Nanobody mutations against a thioredoxin-like fold protein from Luteitalea sp.

The chemical problem at this site was to cover a mixed surface, where small hydrophobic side chains lay among charges of both signs and polar main-chain groups. The target was a thioredoxin-like fold domain-containing protein from Luteitalea sp., possibly a single domain of it, and the binder was a nanobody, numbered here sequentially along its chain. Every structure and every effect on binding came from computation, and none from experiment.

Target sequence: MLLPLTCMAHVIEVFVSDHCFTCPPAYEAVVRFAATRPDIRVIRRDFEQERAAVARYRLFATPAVVIDGRSVLYGVPHPDQLAARCDHAD

Starting nanobody: EVQLVESGGGLVQAGGSLRLSCVASGIIDEYTILAWYRQPPGNERDWVATINVEGTLYADSVKGRFTVSRDNAKNTLYLQMNSLEPEDTATYYCWDNDRRIWGQGTLVTVSS

Computed backbone of the complex, before any changes:
Amino acid sequence: MLLPLTCMAHVIEVFVSDHCFTCPPAYEAVVRFAATRPDIRVIRRDFEQERAAVARYRLFATPAVVIDGRSVLYGVPHPDQLAARCDHAD
Amino acid sequence: EVQLVESGGGLVQAGGSLRLSCVASGIIDEYTILAWYRQPPGNERDWVATINVEGTLYADSVKGRFTVSRDNAKNTLYLQMNSLEPEDTATYYCWDNDRRIWGQGTLVTVSS
């Protein structure tokens, strides 16, 4: 049985807020990661407006990067963190 | 149903310039993530450039030579290509990340 070796993630949500100095670089890091993986949709979410999603994912800070509704990273993500979570999308 | 239509490709000598356009049939705004990809003959589709609300991103191979921009009033994405090299020969595709749609492509051929 072959393990999944490709990115199976289809959606990365980046939660941002006003007055969040690290939110722009976090969003850019996700967009840069997705550039070589066009099957990934990147969604910008306003932390203050998307209260249902914030509650569902139990988010407590911004920037918050949510991969396929399951994995959450806070702060500016490193490409390796994104790749690791993308490669095990189940 | 939104469509993307690329234009501006053609034959150009090395060192020359071309400007590609991609017209969307629907509204694009500053939060729409738009990109250019290219597929060299016989090869995989490679990323070229992305424009988003925080700025622009470029593949290393085109940085300093290519400039991506957009005119939201015209629902149009542009790629200005300068100092073209034979290795830039490819079909160039426009990509809308939000809608997950590709254009049909425009061929650029750079001769030595």

The site ran from a target helix (Y27, E28, V31, R32, A34, A35) through a loop (P38, D39, I40) into a strand (R41, V42, R44). The nanobody's CDR2 faced the helix, CDR3 followed the loop and strand, CDR1 touched both helix and strand, and framework Y37, W47 and W102 lay around target A35 and P38. Each variant was built on the best design so far, the incumbent, and compared with it. All mutations were in the nanobody.

Variant 1. E54G was paired with D98L. In CDR2, E54 had touched target P24, Y27 and E28 and formed a salt bridge with R44, while D98 in CDR3 had hydrogen-bonded through its backbone to target R41. This form was predicted to grip the target more tightly and became the incumbent. G54 only grazed target E28, L98 kept the backbone bond, and nanobody Y31 gained a backbone bond to target Y27. Removing an acid from beside E28 may have outweighed the lost salt bridge, but neither mutation was tested alone.

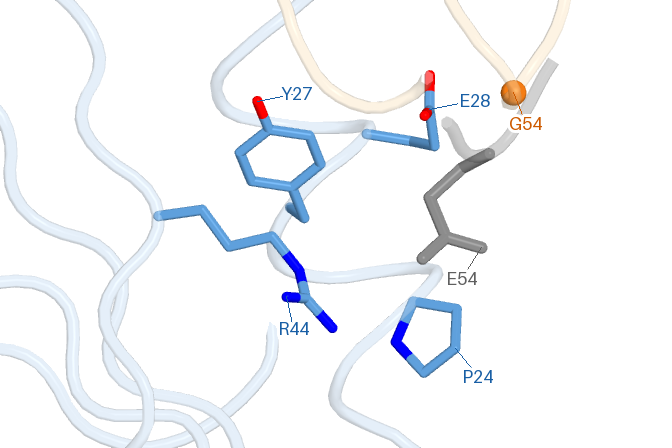
E54G near target P24, Y27, E28 and R44, with the old side chain gray, the new one orange and target residues blue. The close-ups each come from a single predicted structure, whose polar contacts are dashed; some don't hold up in repeat predictions, and the text doesn't count them.

Variant 2. N52D came with N97R. N52 in CDR2 had hydrogen-bonded to target E28 and touched V31, and N97 in CDR3 had bonded to the backbone of target I40 and V42. Grafting the pair onto the incumbent greatly loosened its predicted grip, and the complex could not be modelled reliably. Aspartate might have repelled E28, and arginine might have been too long for the space beside the strand.

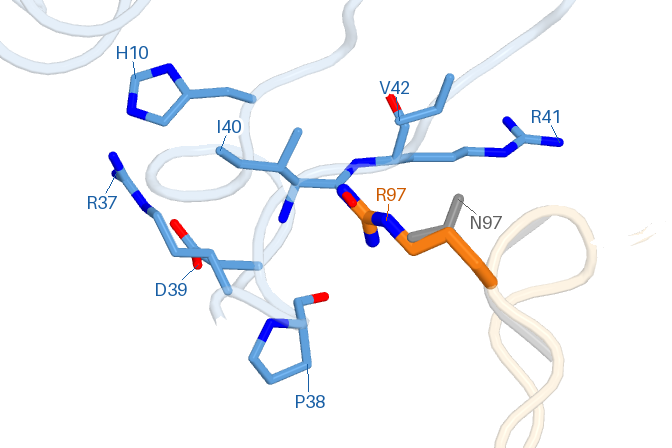
N97R laid onto the earlier design's pose, near target I40, R41 and V42.

Variant 3. G54N restored a side chain where glycine had just brushed target E28. According to the model, it likely diminished binding. N54 made only faint contact with target P24, Y27 and E28, and nanobody Y31 lost its backbone bond to Y27. Since even a neutral side chain did worse, glycine's small size or flexibility may have mattered here.

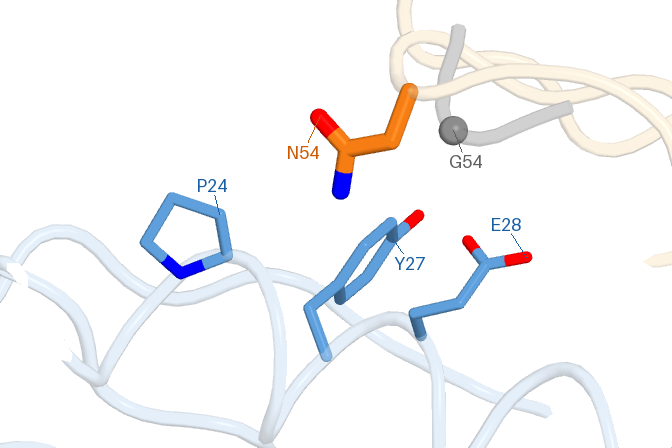
G54N beside target P24, Y27 and E28.

Variant 4. I33E and L57T were made together. I33 in CDR1 had rested against target V31 and V42, and L57 in CDR2 against R32. This form was predicted to grip far less tightly, with no dependable binding geometry. Burying a carboxylate between valines was a plausible cause, although threonine's share was unknown.

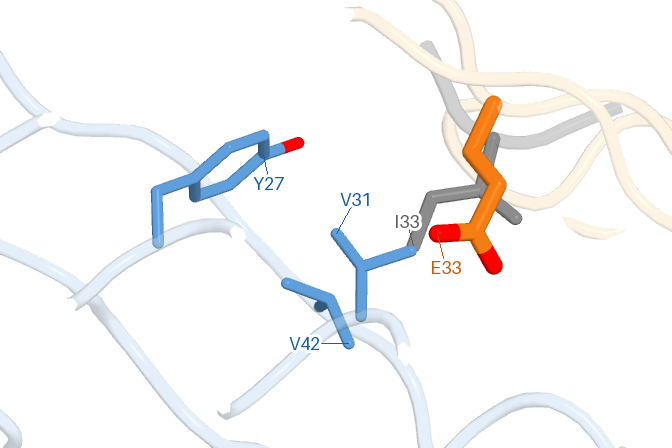
I33E laid onto the earlier design's pose, near target Y27, V31 and V42.

Variant 5. L98E and R100W both altered CDR3, where the backbone of L98 had bonded to target R41 and R100 had lain against the same arginine. Adding them to the incumbent sharply loosened its modelled grip. E98 kept the backbone bond but formed no salt bridge. W100 spread over target M8 and P38 through R41, while nanobody W95 came off P38. The bulky ring may have disturbed how CDR3 sat, despite its wider contact.

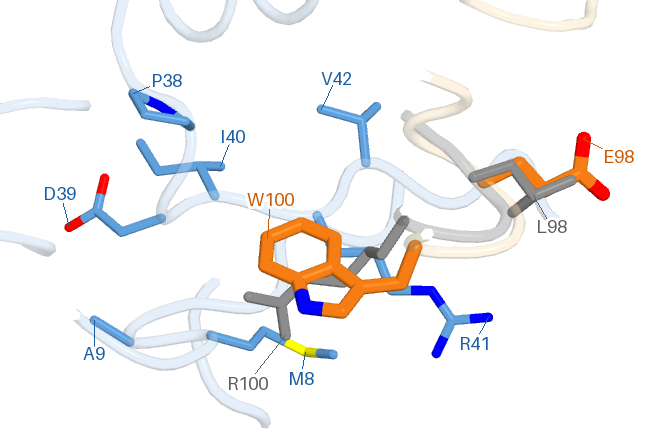
R100W and L98E along target M8 and P38 through V42.

Variant 6. N52Y replaced the asparagine that had bonded to target E28 and touched V31. The model indicated that it likely enhanced binding, and it joined the incumbent. Y52 still hydrogen-bonded to E28 and lay against target Y27, E28 and V31, while nanobody V53 and L57 picked up contacts with Y27 and E28, respectively. Tyrosine probably suited the helix because it added a broad ring without giving up the polar bond.

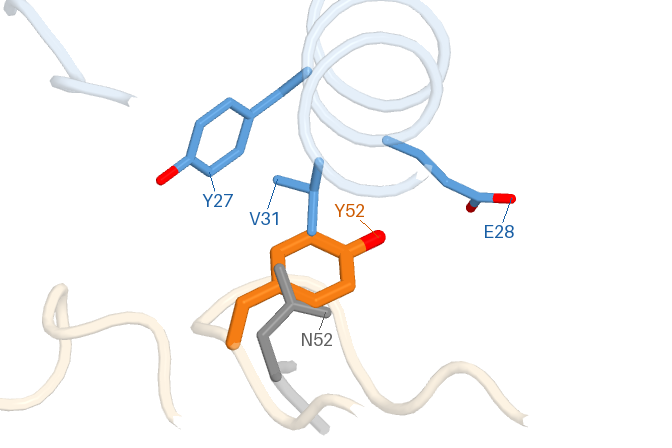
N52Y against target Y27, E28 and V31.

Variant 7. Y31H was combined with Y52M. Y31 in CDR1 had leaned on target R44, and Y52 had covered target Y27, E28 and V31, with a hydrogen bond to E28. This form was expected to hold the target less tightly. H31 found no lasting partner, and M52 touched the same helix residues without the hydrogen bond. Either loss could have contributed.

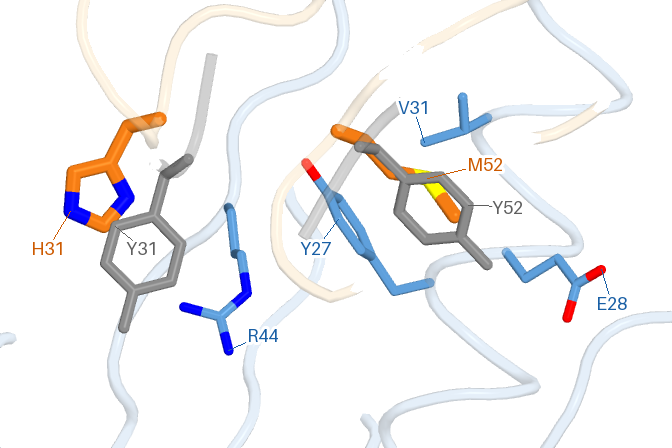
Y52M and Y31H with target Y27, E28, V31 and R44.

Variant 8. V53I lengthened a CDR2 side chain that had touched target Y27. Grafting it onto the incumbent left the predicted grip about the same, and it was not kept. I53 met the same ring, so the extra carbon apparently found nothing more to cover.

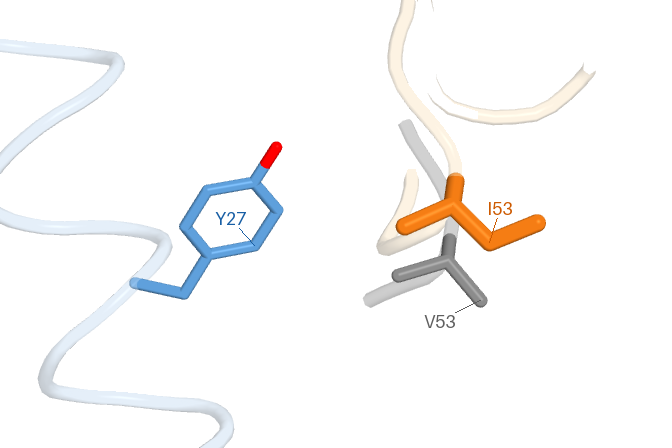
V53I next to target Y27.

Variant 9. N97M replaced the amide that had bonded to the backbone of target I40 and V42. By the model's account, it likely diminished binding greatly. M97 touched target A34 and V42 but made no backbone bonds, and nanobody Y52 lost its bond to target E28. Hydrophobic contact seemed a poor exchange for an amide, which can both donate and accept hydrogen bonds along a main chain.

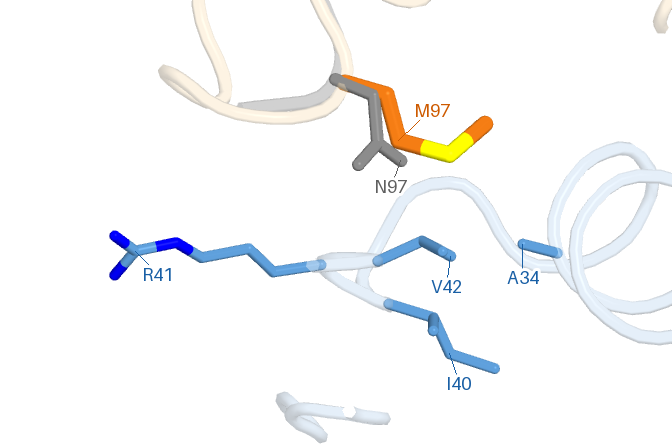
N97M among target A34, I40, R41 and V42.

Variant 10. I33L accompanied L57F. I33 had spanned target V31 and V42, and L57 had lain along target E28, V31 and R32. This form gripped less tightly in the prediction. L33 reached only V31, F57 traded E28 for A35, and nanobody Y52 no longer bonded to E28. Both positions stayed hydrophobic, which suggested that shape mattered at one or both.

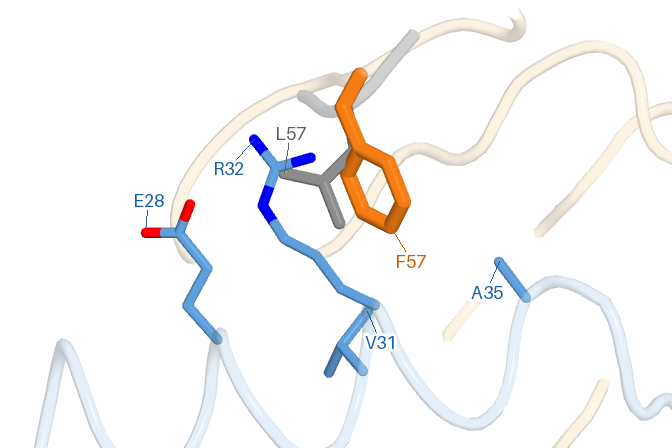
L57F along target E28, V31, R32 and A35.

Variant 11. N97V put a short, branched side chain in place of the asparagine bonded to the main chain of target I40 and V42. Introducing it greatly loosened the incumbent's predicted grip, and the model settled on no trustworthy complex. Valine, like methionine, could not supply those bonds, which was the likely cause.

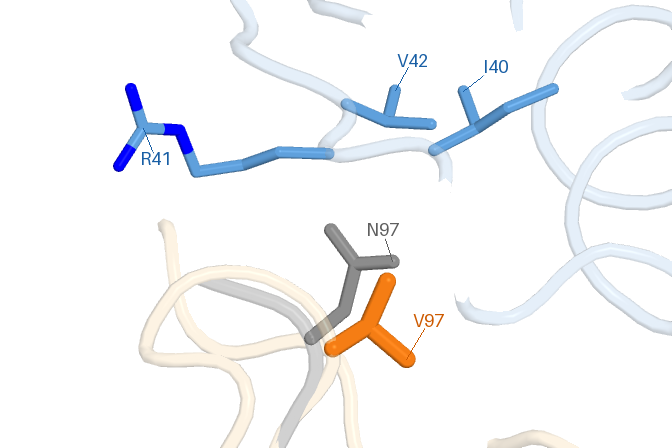
N97V laid onto the earlier design's pose, beside target I40, R41 and V42.

Variant 12. Y52T and N97Y changed the tyrosine that had covered target Y27, E28 and V31 and the asparagine bonded to target I40 and V42. The model suggested that they likely cut binding severely, and it gave no credible placement. Threonine offered the helix less surface, and a ring was probably unable to reproduce the amide's bonding geometry.

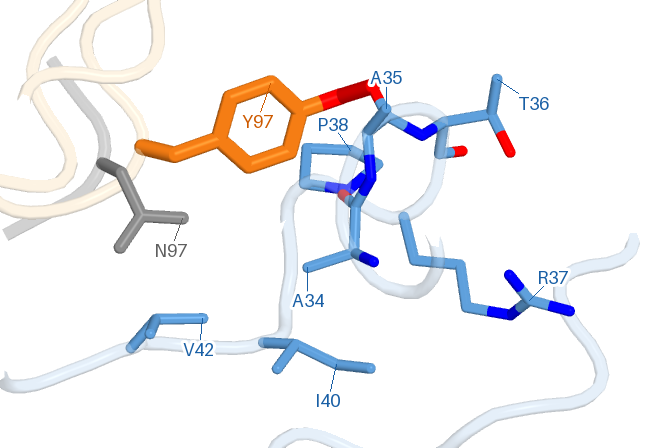
N97Y near target A34, A35, P38, I40 and V42.

Variant 13. L98G was paired with R100Q. In the incumbent, L98 had rested on target R41, and R100 had touched target D39 and R41 while bonding to the backbone of P38 and D39. This form was predicted to grip more tightly, and both mutations were carried forward. G98 made a backbone bond to R41, and Q100 kept the P38 bond and the contacts with D39 and R41. Removing a positive charge beside R41 may have helped, as may glycine's flexibility, but their effects were not separated.

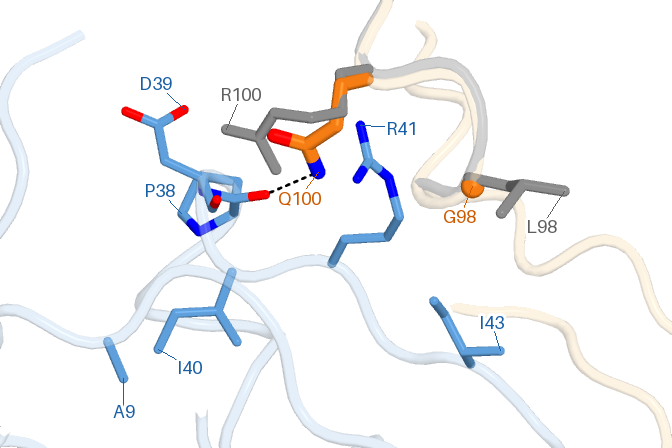
R100Q and L98G near target P38, D39, I40 and R41.

Variant 14. Y52R and N97F replaced the ring that had lain on the helix and bonded to target E28, and the amide bonded to target I40 and V42. Grafting them onto the incumbent greatly loosened its computed grip and left the docking uncertain. Arginine could in principle have paired with E28, but phenylalanine had no side-chain group to bond with the target's backbone.

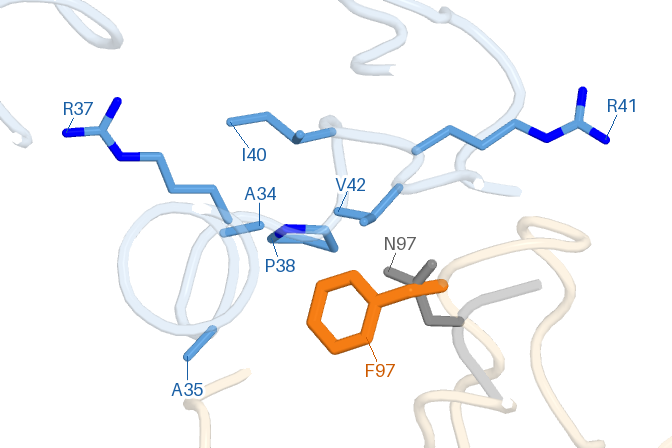
N97F near target A34, A35, I40 and V42.

Variant 15. N97I came with Q100Y. N97 had bonded to the backbone of target I40 and V42, and Q100 to that of P38 while touching D39 and R41. In the model, the pair likely weakened binding by a wide margin. I97 merely rested on target R41 and V42. Y100 kept the P38 bond and also reached A9 and I40, but nanobody Y37, Y52 and L57 each lost an interaction with the helix. Losing the amide at 97 may have been enough to explain the result.

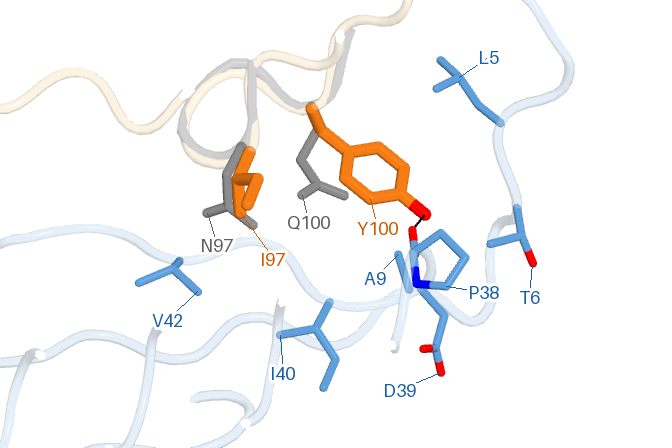
Q100Y and N97I with the old binder laid onto the new pose, near target A9, P38, D39, I40 and V42.

Variant 16. N97V was tried again, now alongside G98 and Q100, where N97 had still bonded to target I40 and V42. This form was predicted to grip far less tightly. A complex could be modelled this time, with V97 against target V42 and nanobody Q100 bonding to the backbone of I40. That new bond apparently did not make up for the missing asparagine.

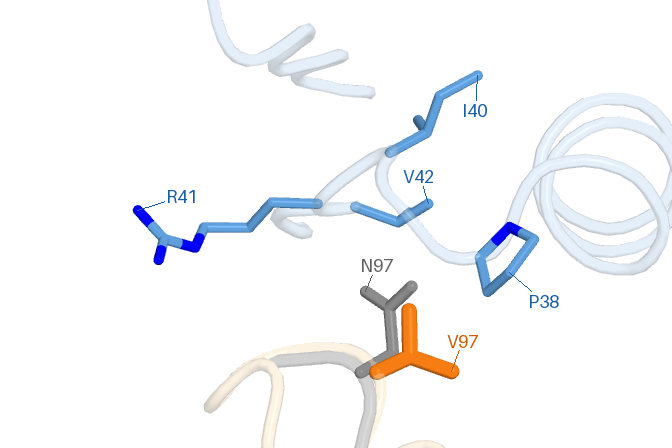
N97V with target P38, I40, R41 and V42.

Variant 17. Y31W was combined with W95E. Y31 had leaned on target R44, and W95 in CDR3 had covered target P38. Adding both to the incumbent loosened its predicted grip. W31 still met R44, but E95 hardly reached P38, and nanobody Q100 lost its backbone contact there. Aromatic rings stack well against proline, so W95E was the likelier cause, though it was not isolated.

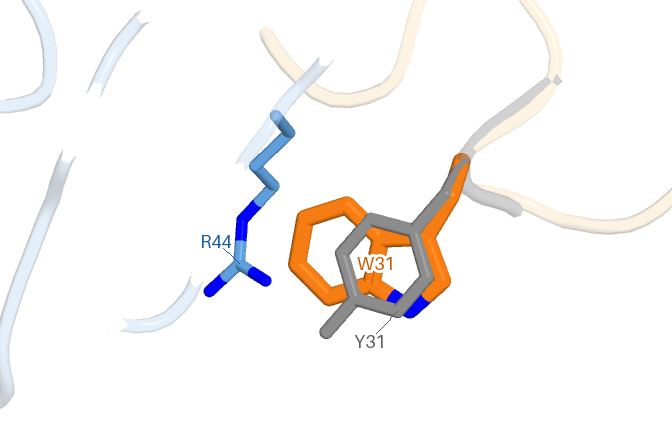
Y31W beside target R44.

Variant 18. Y31D put an acid where the tyrosine ring had met target R44. From what the model said, it likely had little effect on binding, and Y31 was retained. D31 formed a salt bridge with R44, which nanobody V53 now touched too. The ion pair may have been worth about as much as the ring contact it replaced.

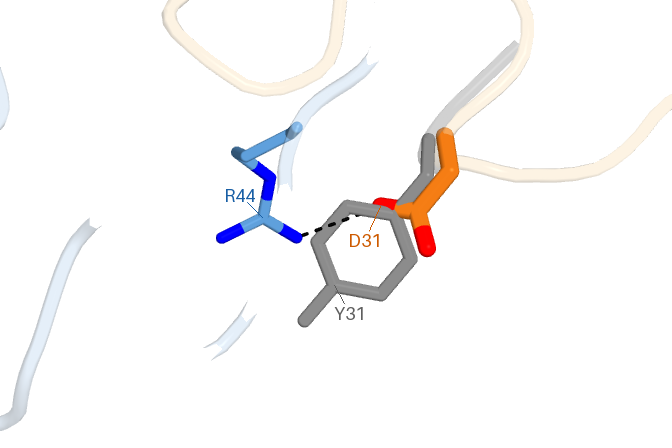
Y31D beside target R44.

Variant 19. V53H exchanged the valine touching target Y27 for a polar ring. This form was predicted to grip about as tightly and was not adopted. H53 lay against Y27, as valine and isoleucine had, suggesting a tolerant position.

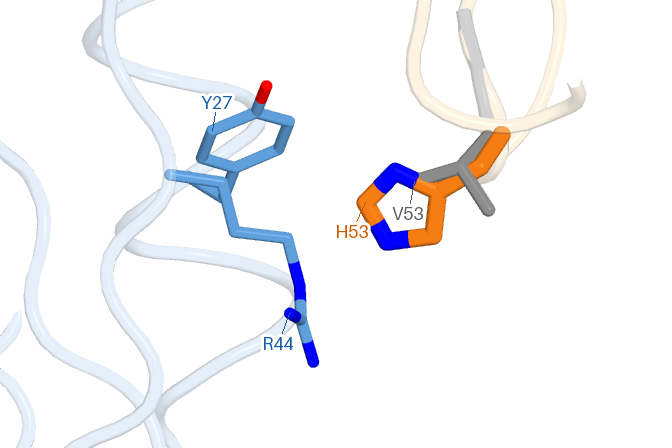
V53H near target Y27 and R44.

The best design overall was variant 13, which differed from the start by N52Y, E54G, D98G and R100Q. It was predicted to bind far better than the starting nanobody, with a confidently modelled interface.

Final nanobody: EVQLVESGGGLVQAGGSLRLSCVASGIIDEYTILAWYRQPPGNERDWVATIYVGGTLYADSVKGRFTVSRDNAKNTLYLQMNSLEPEDTATYYCWDNGRQIWGQGTLVTVSS

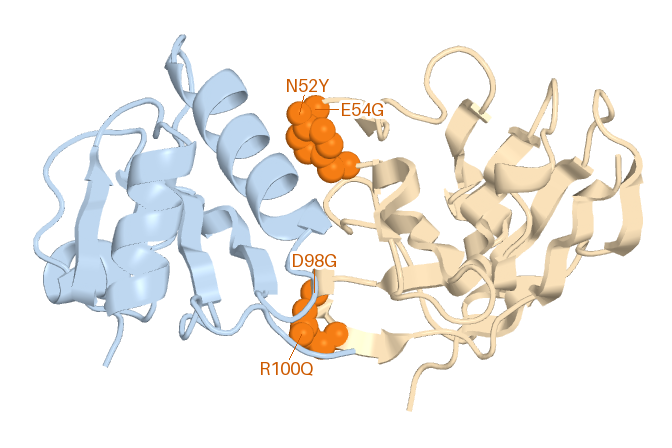
The final complex, with the target pale blue, the nanobody pale orange and side chains that differ from the start as orange spheres.

Above all, the predictions favored asparagine at nanobody position 97, bonded to the backbone of target I40 and V42. Every variant that replaced it fared far worse, including those with methionine or valine alone. On the helix they favored tyrosine at 52, covering target Y27 and V31 while bonding to E28, and glycine at 54. With less certainty, because the mutations came in pairs, they favored aliphatic I33 and L57 around target V31, aromatic W95 on target P38, and glycine at 98 with neutral, polar glutamine at 100 beside target R41. Framework Y37, W47 and W102 completed the contact at target A35 and P38 but were never varied.

Position 53 accepted valine, isoleucine or histidine, and position 31 could meet target R44 with tyrosine or aspartate. Besides replacing N97, the changes to avoid appeared to be acids against the valines, the proline or E28 of the target, and large rings at 100, although each was seen only in combination. Wider contact did not by itself improve predicted binding.